Mutational analysis of a minibinder against a Capnocytophaga DUF2262 protein

Target, a DUF2262 domain-containing protein from Capnocytophaga (possibly one domain of it): MKTITSNDLKNNQATILFNENPLTLVLEPDGEPLENTLKLTNSLIPRLNEMDGKAKKYLAKECLDTYNNKIRGEDKARLDLHSFENQLVLDEISFVGDDFMLFFYKGILEDFTWMASSSDGENFDEFDILT

Starting binder, 90 residues: QEELSELSEEILEALEGMTEEELKELYKEFKEIREEGFDNGKSKESFYSVLKDRFPFLPNLSEDSYIKIEKLFMILLRRHRKEKRELEKQ

Co-folded model of the target and the binder:
């Protein structure tokens, strides 16, 4: 519920607690006034639980087969959708301009980052698996 | 470590010169190269090899550079979408 102001930022970044873990908020104005990117950020914060759940479901839908069939190898157990979602931990959100968000997740495999992005602030429409 | 900032600027200049279609194809190829590396488990060298063919100015990429490159792709694609929307209003 706390509003993030420009005074809370260092290098266009702030850290908050989300589900007892640090979450880094990164603002990339990208030609917009910083105030517009702050407005985007502050509009998301009250909805963090909702959007976190959406992003995890989206990532599980898009990535589970790749994890099970390619990434885990023979060393790790298969996951189902629910267990995949539950292992994801939101690590960073990048806010771009006034309308674009990238959610970065850790927790499934040590060196992997799982990215979901939203171009409309409501739905996730792109993902990537980063290592 | 200062190599990362110089590489980012060279990457940005190369990517900024591309059309939206070129960027989409390159981003797709970038993702496919990483996905092929998943099969091998030790694919970073193979991944860098293909990236160097497409981005010959990137001799010393690190793992942190992947996230920066990913963000650059997404930001530049957003800029193209916004520019297209503005042209459609004219």
């Amino acid at each position: 519920m706390k509003t993030i102001t420009s005074n809370d930022l260092k290098n266009n970044q702030a850290t908050i607690l989300f589900n007892e873990n640090p979450l880094t908020l990164v603002l990339e104005p990208d030609g917009e006034p910083l105030e517009n990117t702050l407005k985007l950020t502050n509009s998301l914060i009250p909805r963090l639980n909702e959007m976190d759940g959406k992003a995890k479901k989206y990532l599980a839908k898009e990535c589970l087969d790749t994890y099970n069939n390619k990434i885990r190898g023979e060393d790790k157990a298969r996951l189902d959708l629910h267990s995949f979602e539950n292992q994801l931990v939101l690590d960073e959100i990048s806010f771009v301009g006034d309308d674009f968000m990238l959610f970065f997740y850790k927790g499934i495999l040590e060196d992997f980052t799982w990215m979901a992005s939203s171009s409309d602030g409501e739905n996730f429409d792109e993902f990537d698996i980063l290592t | 470590q200062e190599e990362l900032s110089e590489l980012s600027e060279e990457i940005l200049e190369a990517l900024e010169g591309m059309t939206e279609e070129e960027l989409k194809e390159l981003y797709k190829e970038f993702k496919e190269i990483r996905e092929e590396g998943f099969d091998n488990g030790k694919s970073k060298e193979s991944f860098y090899s293909v990236l160097k063919d497409r981005f010959p100015f990137l001799p010393n990429l690190s793992e942190d550079s992947y996230i920066k490159i990913e963000k650059l792709f997404m930001i530049l694609l957003r800029r193209h979408r916004k520019e297209k929307r503005e042209l459609e209003k004219q």

The site is a sheet face with adjoining loops and a helical edge. Target Val96, Phe100, Leu102, Phe104 and Met115 provide nonpolar surface, flanked by acidic residues including Asp30, Asp98, Asp99, Glu126 and Asp128. The binder meets it with helices 3 and 5. All structures and binding effects here are computed, not measured. Mutations are always in the binder, and target residues are marked as such.

(1) Phe30→Arg + Met74→Ile + Arg78→His is predicted to be a non-event for binding. Arg30 gains a salt bridge to target Asp128, and Ile74 trades target Leu102 and Glu126 for Met115 while keeping Phe100. His78 replaces arginine's salt bridges to target Asp30, Asp98 and Asp99 with a hydrogen bond to Asp99. Gains and losses may cancel, and the starting design remains the running best.

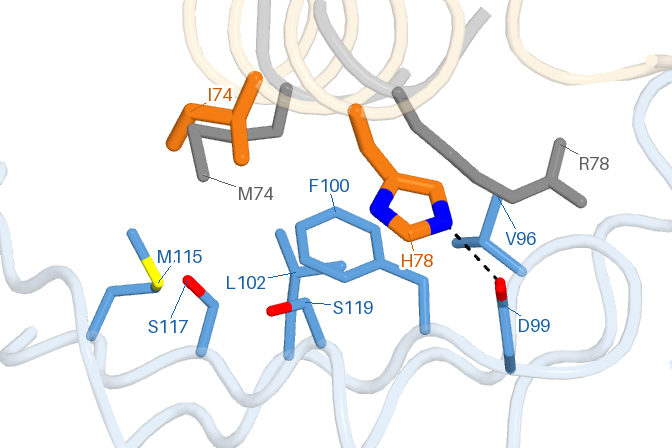
Arg78→His and Met74→Ile near target Asp99, Phe100 and Met115, with old side chains gray, new ones orange and target residues blue. The close-ups each come from a single predicted structure, whose polar contacts are dashed; some don't hold up in repeat predictions, and the text doesn't count them.

(2) The Glu70→Asp + Ile75→Val + Lys82→Phe mutant should bind far less avidly than the running best. No reliable complex is modelled. Shortening residues 70 and 75 may loosen contact with target Met115 and Val96, and phenylalanine cannot keep the salt bridge to target Glu32. The individual effects are unresolved.

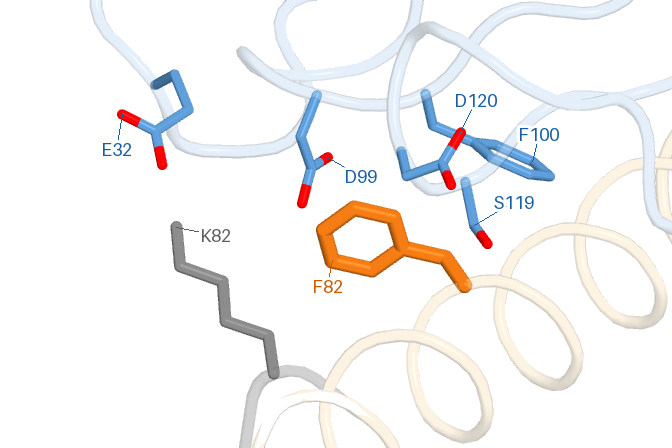
Lys82→Phe near target Glu32 and Asp99, with the variant superposed on the earlier pose.

(3) The computed effect of Tyr27→Arg + Glu63→Phe + Ile75→Phe is a reduction in binding. Arg27 pairs with target Glu126 and Asp128, Phe63 meets target Thr131, and Phe75 reaches target Glu28 as well as Val96. However, binder Lys31 loses its salt bridge to target Glu126, so the arginine may be displacing an existing partner.

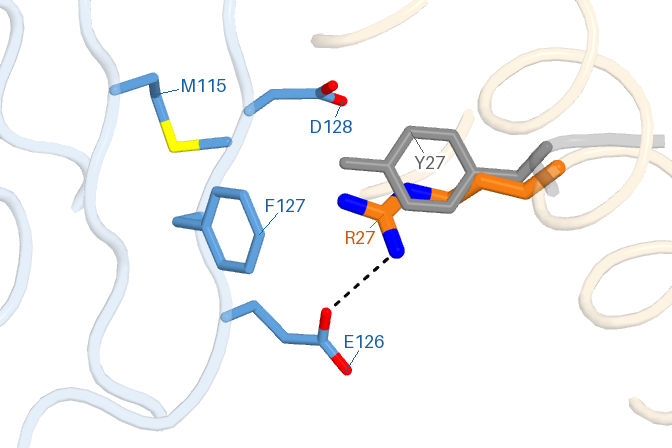
Tyr27→Arg beside target Glu126 and Asp128.

(4) Introducing Lys31→Leu decreases predicted affinity. This helix 3 lysine forms a salt bridge with target Glu126 and a hydrogen bond to the target Phe127 backbone. Leucine can make neither and only grazes target Asp128, suggesting that this acidic strand needs a long, positively charged partner.

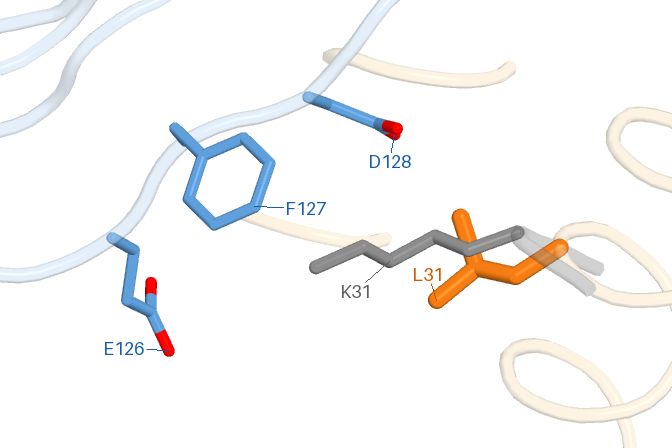
Lys31→Leu beside target Glu126, Phe127 and Asp128.

(5) Phe38→Leu pushes modelled binding downward. Leucine touches the same target residues, Ile71, Phe112 and Ile129, and binder Asn40 even gains a backbone hydrogen bond with target Lys70. The contacts do not explain the loss, although the larger aromatic ring may fill this hydrophobic patch better.

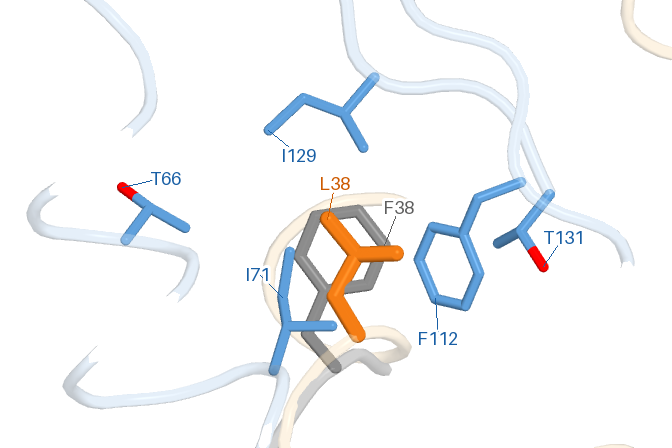
Phe38→Leu among target Ile71, Phe112 and Ile129.

(6) Arg81→Leu is a predicted loss for binding. The helix 5 arginine only brushes target Phe100 and Ser119, and leucine makes no lasting contact. Binder Tyr66 and Glu70 also lose some packing. Arginine's charge may help at a distance on this acidic surface.

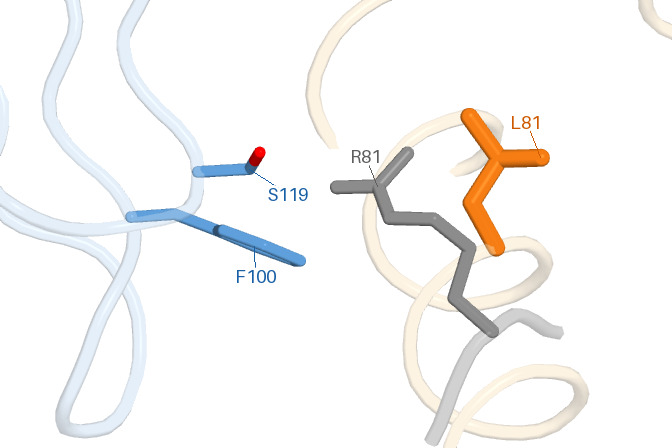
Arg81→Leu near target Phe100 and Ser119.

(7) The Ile75→Val + Arg78→Lys + Arg81→Leu mutant is expected to bind far less avidly than the running best, and its placement is uncertain. Arg81→Leu is already unfavorable alone. In addition, valine offers target Val96 less surface, and lysine may not span target Asp30, Asp98 and Asp99 as arginine's broad guanidinium group does.

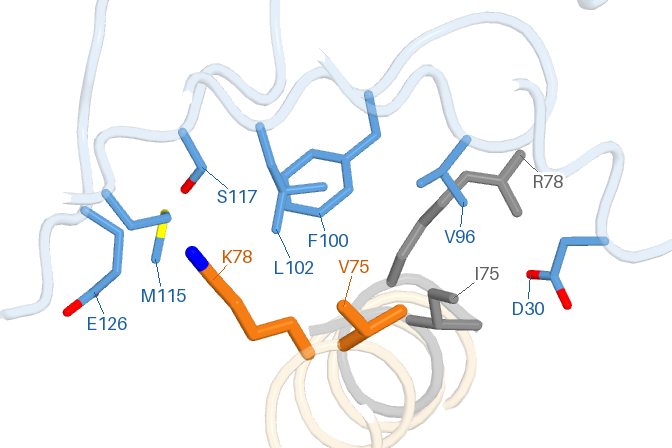
Arg78→Lys and Ile75→Val near target Asp30, Val96 and Phe100, with the variant superposed on the earlier pose.

(8) The effect of Arg81→His, judged against the running best, is a reduction in predicted binding. Histidine, like leucine, gives up the light contact with target Phe100 and Ser119. Both replacements are shorter and largely or wholly uncharged, so reach or charge could matter here.

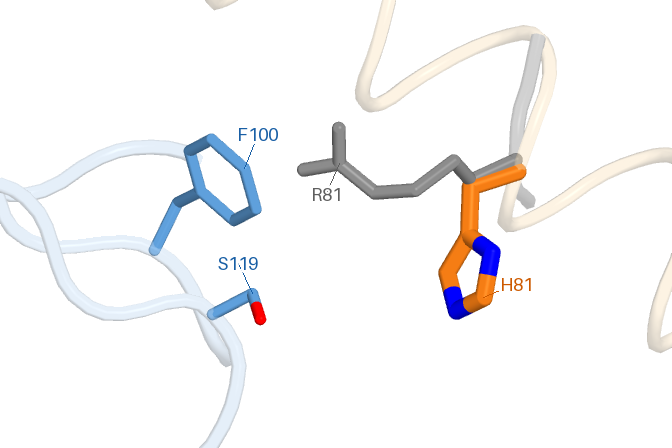
Arg81→His near target Phe100 and Ser119.

(9) Introducing Arg78→Met greatly decreases computed affinity, leaving no trustworthy docking arrangement. Methionine could still cover target Val96 and Phe100 but cannot pair with the surrounding aspartates. Since histidine, which hydrogen bonds to target Asp99, is tolerated within variant 1, polar bonding may matter more than a full charge.

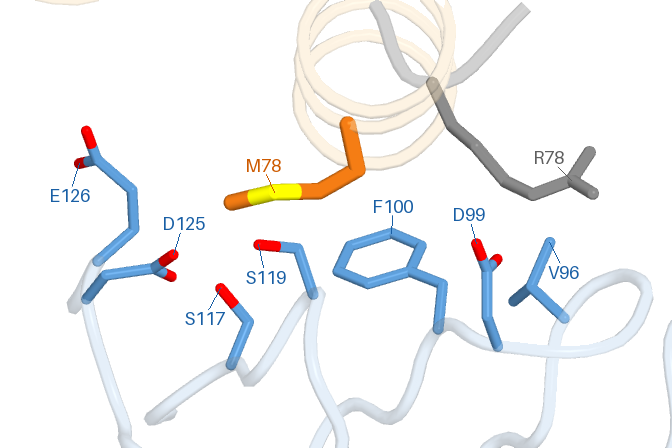
Arg78→Met near target Val96, Asp99 and Phe100.

(10) Arg34→Asp + Glu70→Ala + Lys82→Thr pushes predicted binding sharply downward. The binder cannot be placed with confidence. Arg34 normally pairs with target Asp128 and hydrogen bonds to the target Ile129 backbone, so aspartate plausibly turns attraction into repulsion. Ala70 also offers less packing, and Thr82 lacks the charge to pair with target Glu32.

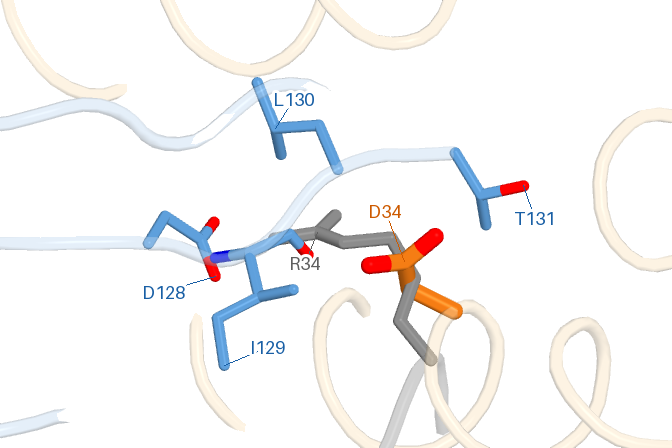
Arg34→Asp beside target Asp128, Ile129 and Leu130.

(11) Arg34→Leu + Glu63→Ala + Tyr66→Phe is a large loss for modelled binding, again without a dependable structure. Ala63 removes a like charge near target Asp111, and Phe66 retains the ring that lay against target Thr131. Losing arginine's polar bonds is therefore the likeliest cause, although no variant isolates it.

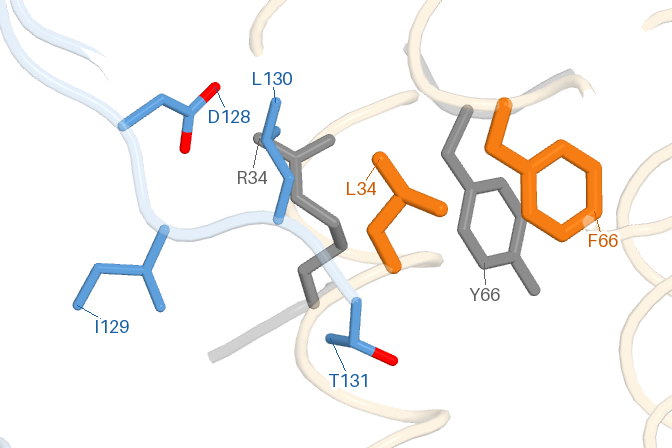
Arg34→Leu and Tyr66→Phe near target Asp128 and Thr131.

(12) The Glu35→Asp + Met74→Tyr + Ile75→His mutant should bind far less avidly than the running best. Its position on the target is unresolved. Glu35 only skims target Thr66 and Lys70, whereas Met74 and Ile75 cover target Phe100, Leu102 and Val96. Rigid, more polar rings may fit poorly on that nonpolar surface.

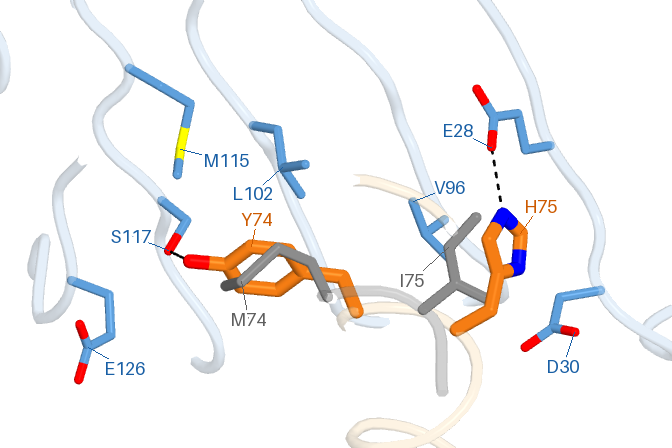
Met74→Tyr and Ile75→His near target Val96, Leu102 and Met115.

(13) The predicted effect of Phe47→Tyr + Ile69→Ala + Glu70→Thr is an improvement in binding. Thr70 keeps contact with target Met115 while removing a negative charge beside target Asp128, and binder Ile67 gains contact with target Leu130. Tyr47 only grazes target Thr131, and residue 69 stays off the interface. Relief of repulsion is plausible but not isolated. All three mutations enter the running best.

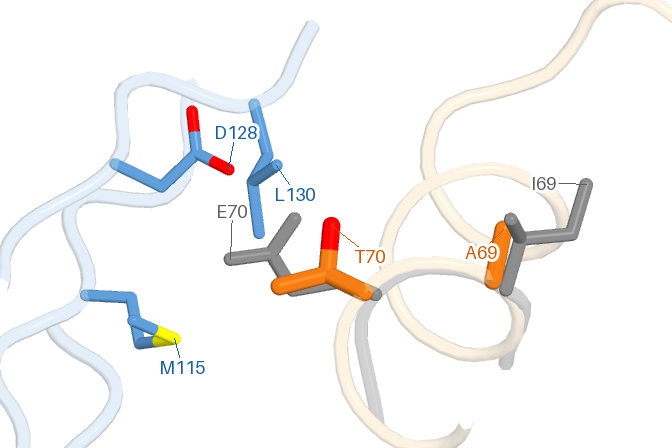
Glu70→Thr and Ile69→Ala, with target Met115, Asp128 and Leu130.

(14) Introducing Tyr27→Trp greatly decreases predicted affinity. Tyrosine rests against target Glu126 and, in the running best, hydrogen bonds to target Asp128, and tryptophan swaps these roles. Binder Thr70 shifts from target Met115 to Leu130. The bulkier ring may disturb the fit, though the contacts hardly explain so large a loss.

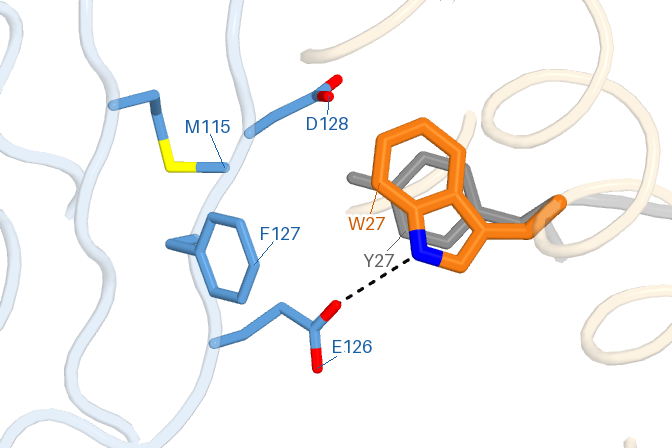
Tyr27→Trp near target Met115, Glu126 and Asp128.

(15) Tyr48→His pushes computed binding upward and is carried into the running best. Neither side chain at this helix 4 position makes persistent contact with the target, so the contacts offer no explanation. An indirect effect on the arrangement of the binder's helices is possible.

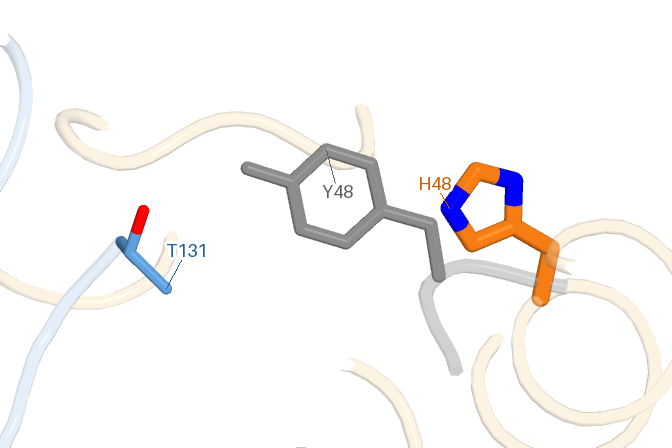
Tyr48→His, with target Thr131.

(16) Gln1→His + Glu2→Ile + Ile67→Ala is a large predicted loss for binding. Ile67 lies against target Phe104, Thr113 and Leu130, while alanine scarcely reaches Leu130. Binder Glu63 also loses its salt bridge to target Lys106 and its hydrogen bond to the target Thr113 backbone. The N-terminal residues make at most glancing contacts, which points toward position 67.

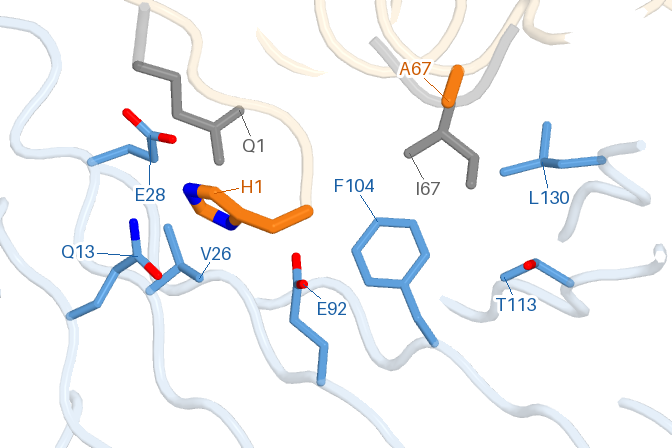
Ile67→Ala and Gln1→His, with target Val26, Glu28, Phe104, Thr113 and Leu130.

(17) The Phe30→Arg mutant is expected to bind far less avidly than the running best. Arg30 again pairs with target Asp128, but binder Lys31 loses contact with that residue, Arg34 loses its bond to the target Ile129 backbone, and Glu63 parts from target Lys106. The added arginine may crowd established partners. Variant 1 may mask this cost through its other mutations or its earlier background.

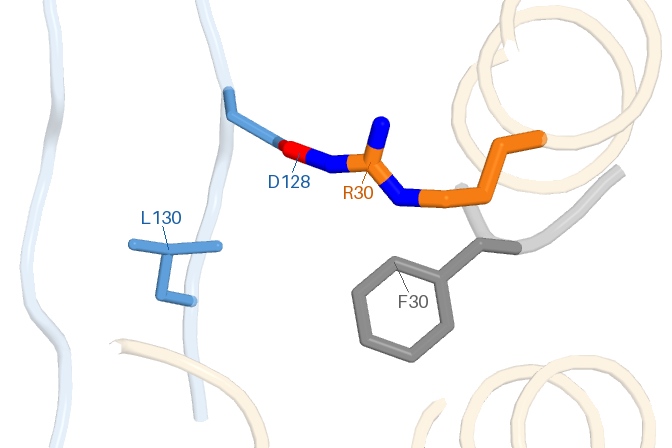
Phe30→Arg near target Asp128 and Leu130.

(18) The modelled effect of Ile67→Ala alone is a reduction in binding. Contact with target Phe104 and Thr113 disappears, and binder Glu63 again loses its bonds to target Lys106 and the Thr113 backbone. New bonds from binder Glu35 to target Thr66 and Lys70 apparently do not compensate. The loss is smaller than in variant 16, suggesting that the N-terminal mutations contribute there.

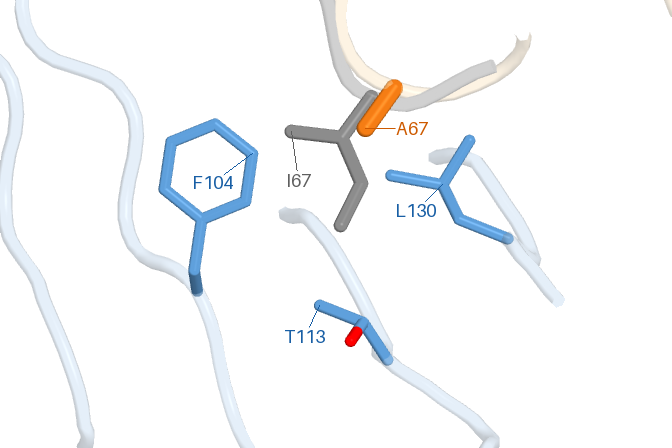
Ile67→Ala near target Phe104, Thr113 and Leu130.

(19) Introducing Glu2→Ile leaves predicted affinity essentially unchanged, and the mutation is not retained. Neither residue holds a contact with the target, although binder Arg78 loses a hydrogen bond to the target Asp30 backbone. The extra loss in variant 16 may thus reflect Gln1→His or the combination.

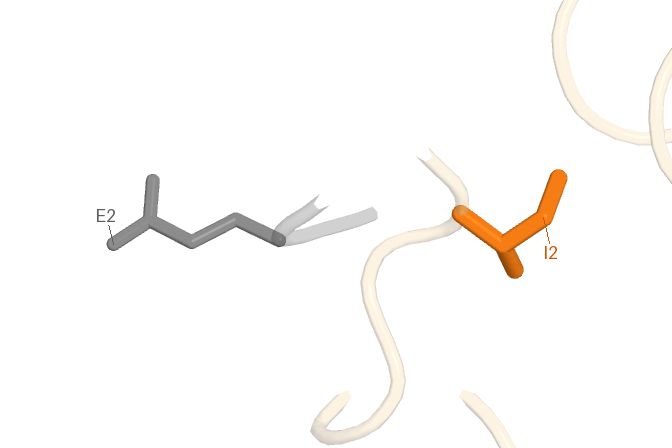
Glu2→Ile, with the old binder superposed on the new pose and no target residue near enough to draw.

The best design carries Phe47→Tyr + Tyr48→His + Ile69→Ala + Glu70→Thr. It is predicted to bind far better than the starting design, with a confidently modelled interface.

Final binder: QEELSELSEEILEALEGMTEEELKELYKEFKEIREEGFDNGKSKESYHSVLKDRFPFLPNLSEDSYIKATKLFMILLRRHRKEKRELEKQ

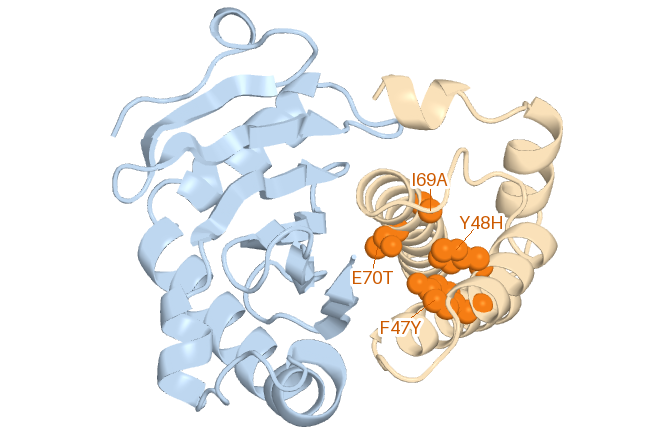
The final complex, with the target pale blue, the binder pale orange and side chains that differ from the start as orange spheres.

The predictions favor a hydrophobic center bordered by well-placed basic residues. On helix 3, they favor Tyr27, Lys31 and probably Arg34 along the target's Glu126 to Ile129 strand, and an aromatic Phe38 against target Ile71 and Ile129. On helix 5, they favor a bulky nonpolar Ile67 over target Phe104 and Leu130, with Met74 and Ile75 covering target Phe100, Leu102 and Val96. Position 78 appears to need a hydrogen bond donor, such as arginine, for the target aspartates, and position 81 also prefers arginine. Binder Lys71, Arg79, Lys82 and Arg85 supply further salt bridges, although none is tested alone.

Beside target Asp128, the predictions lean toward a small neutral residue at position 70, where threonine hydrogen bonds to that aspartate in the final model. They also favor His48, for reasons the contacts do not reveal. They disfavor shrinking residues 38 or 67, enlarging Tyr27, replacing interface lysines or arginines with nonpolar residues, and adding arginine where target Asp128 already has partners.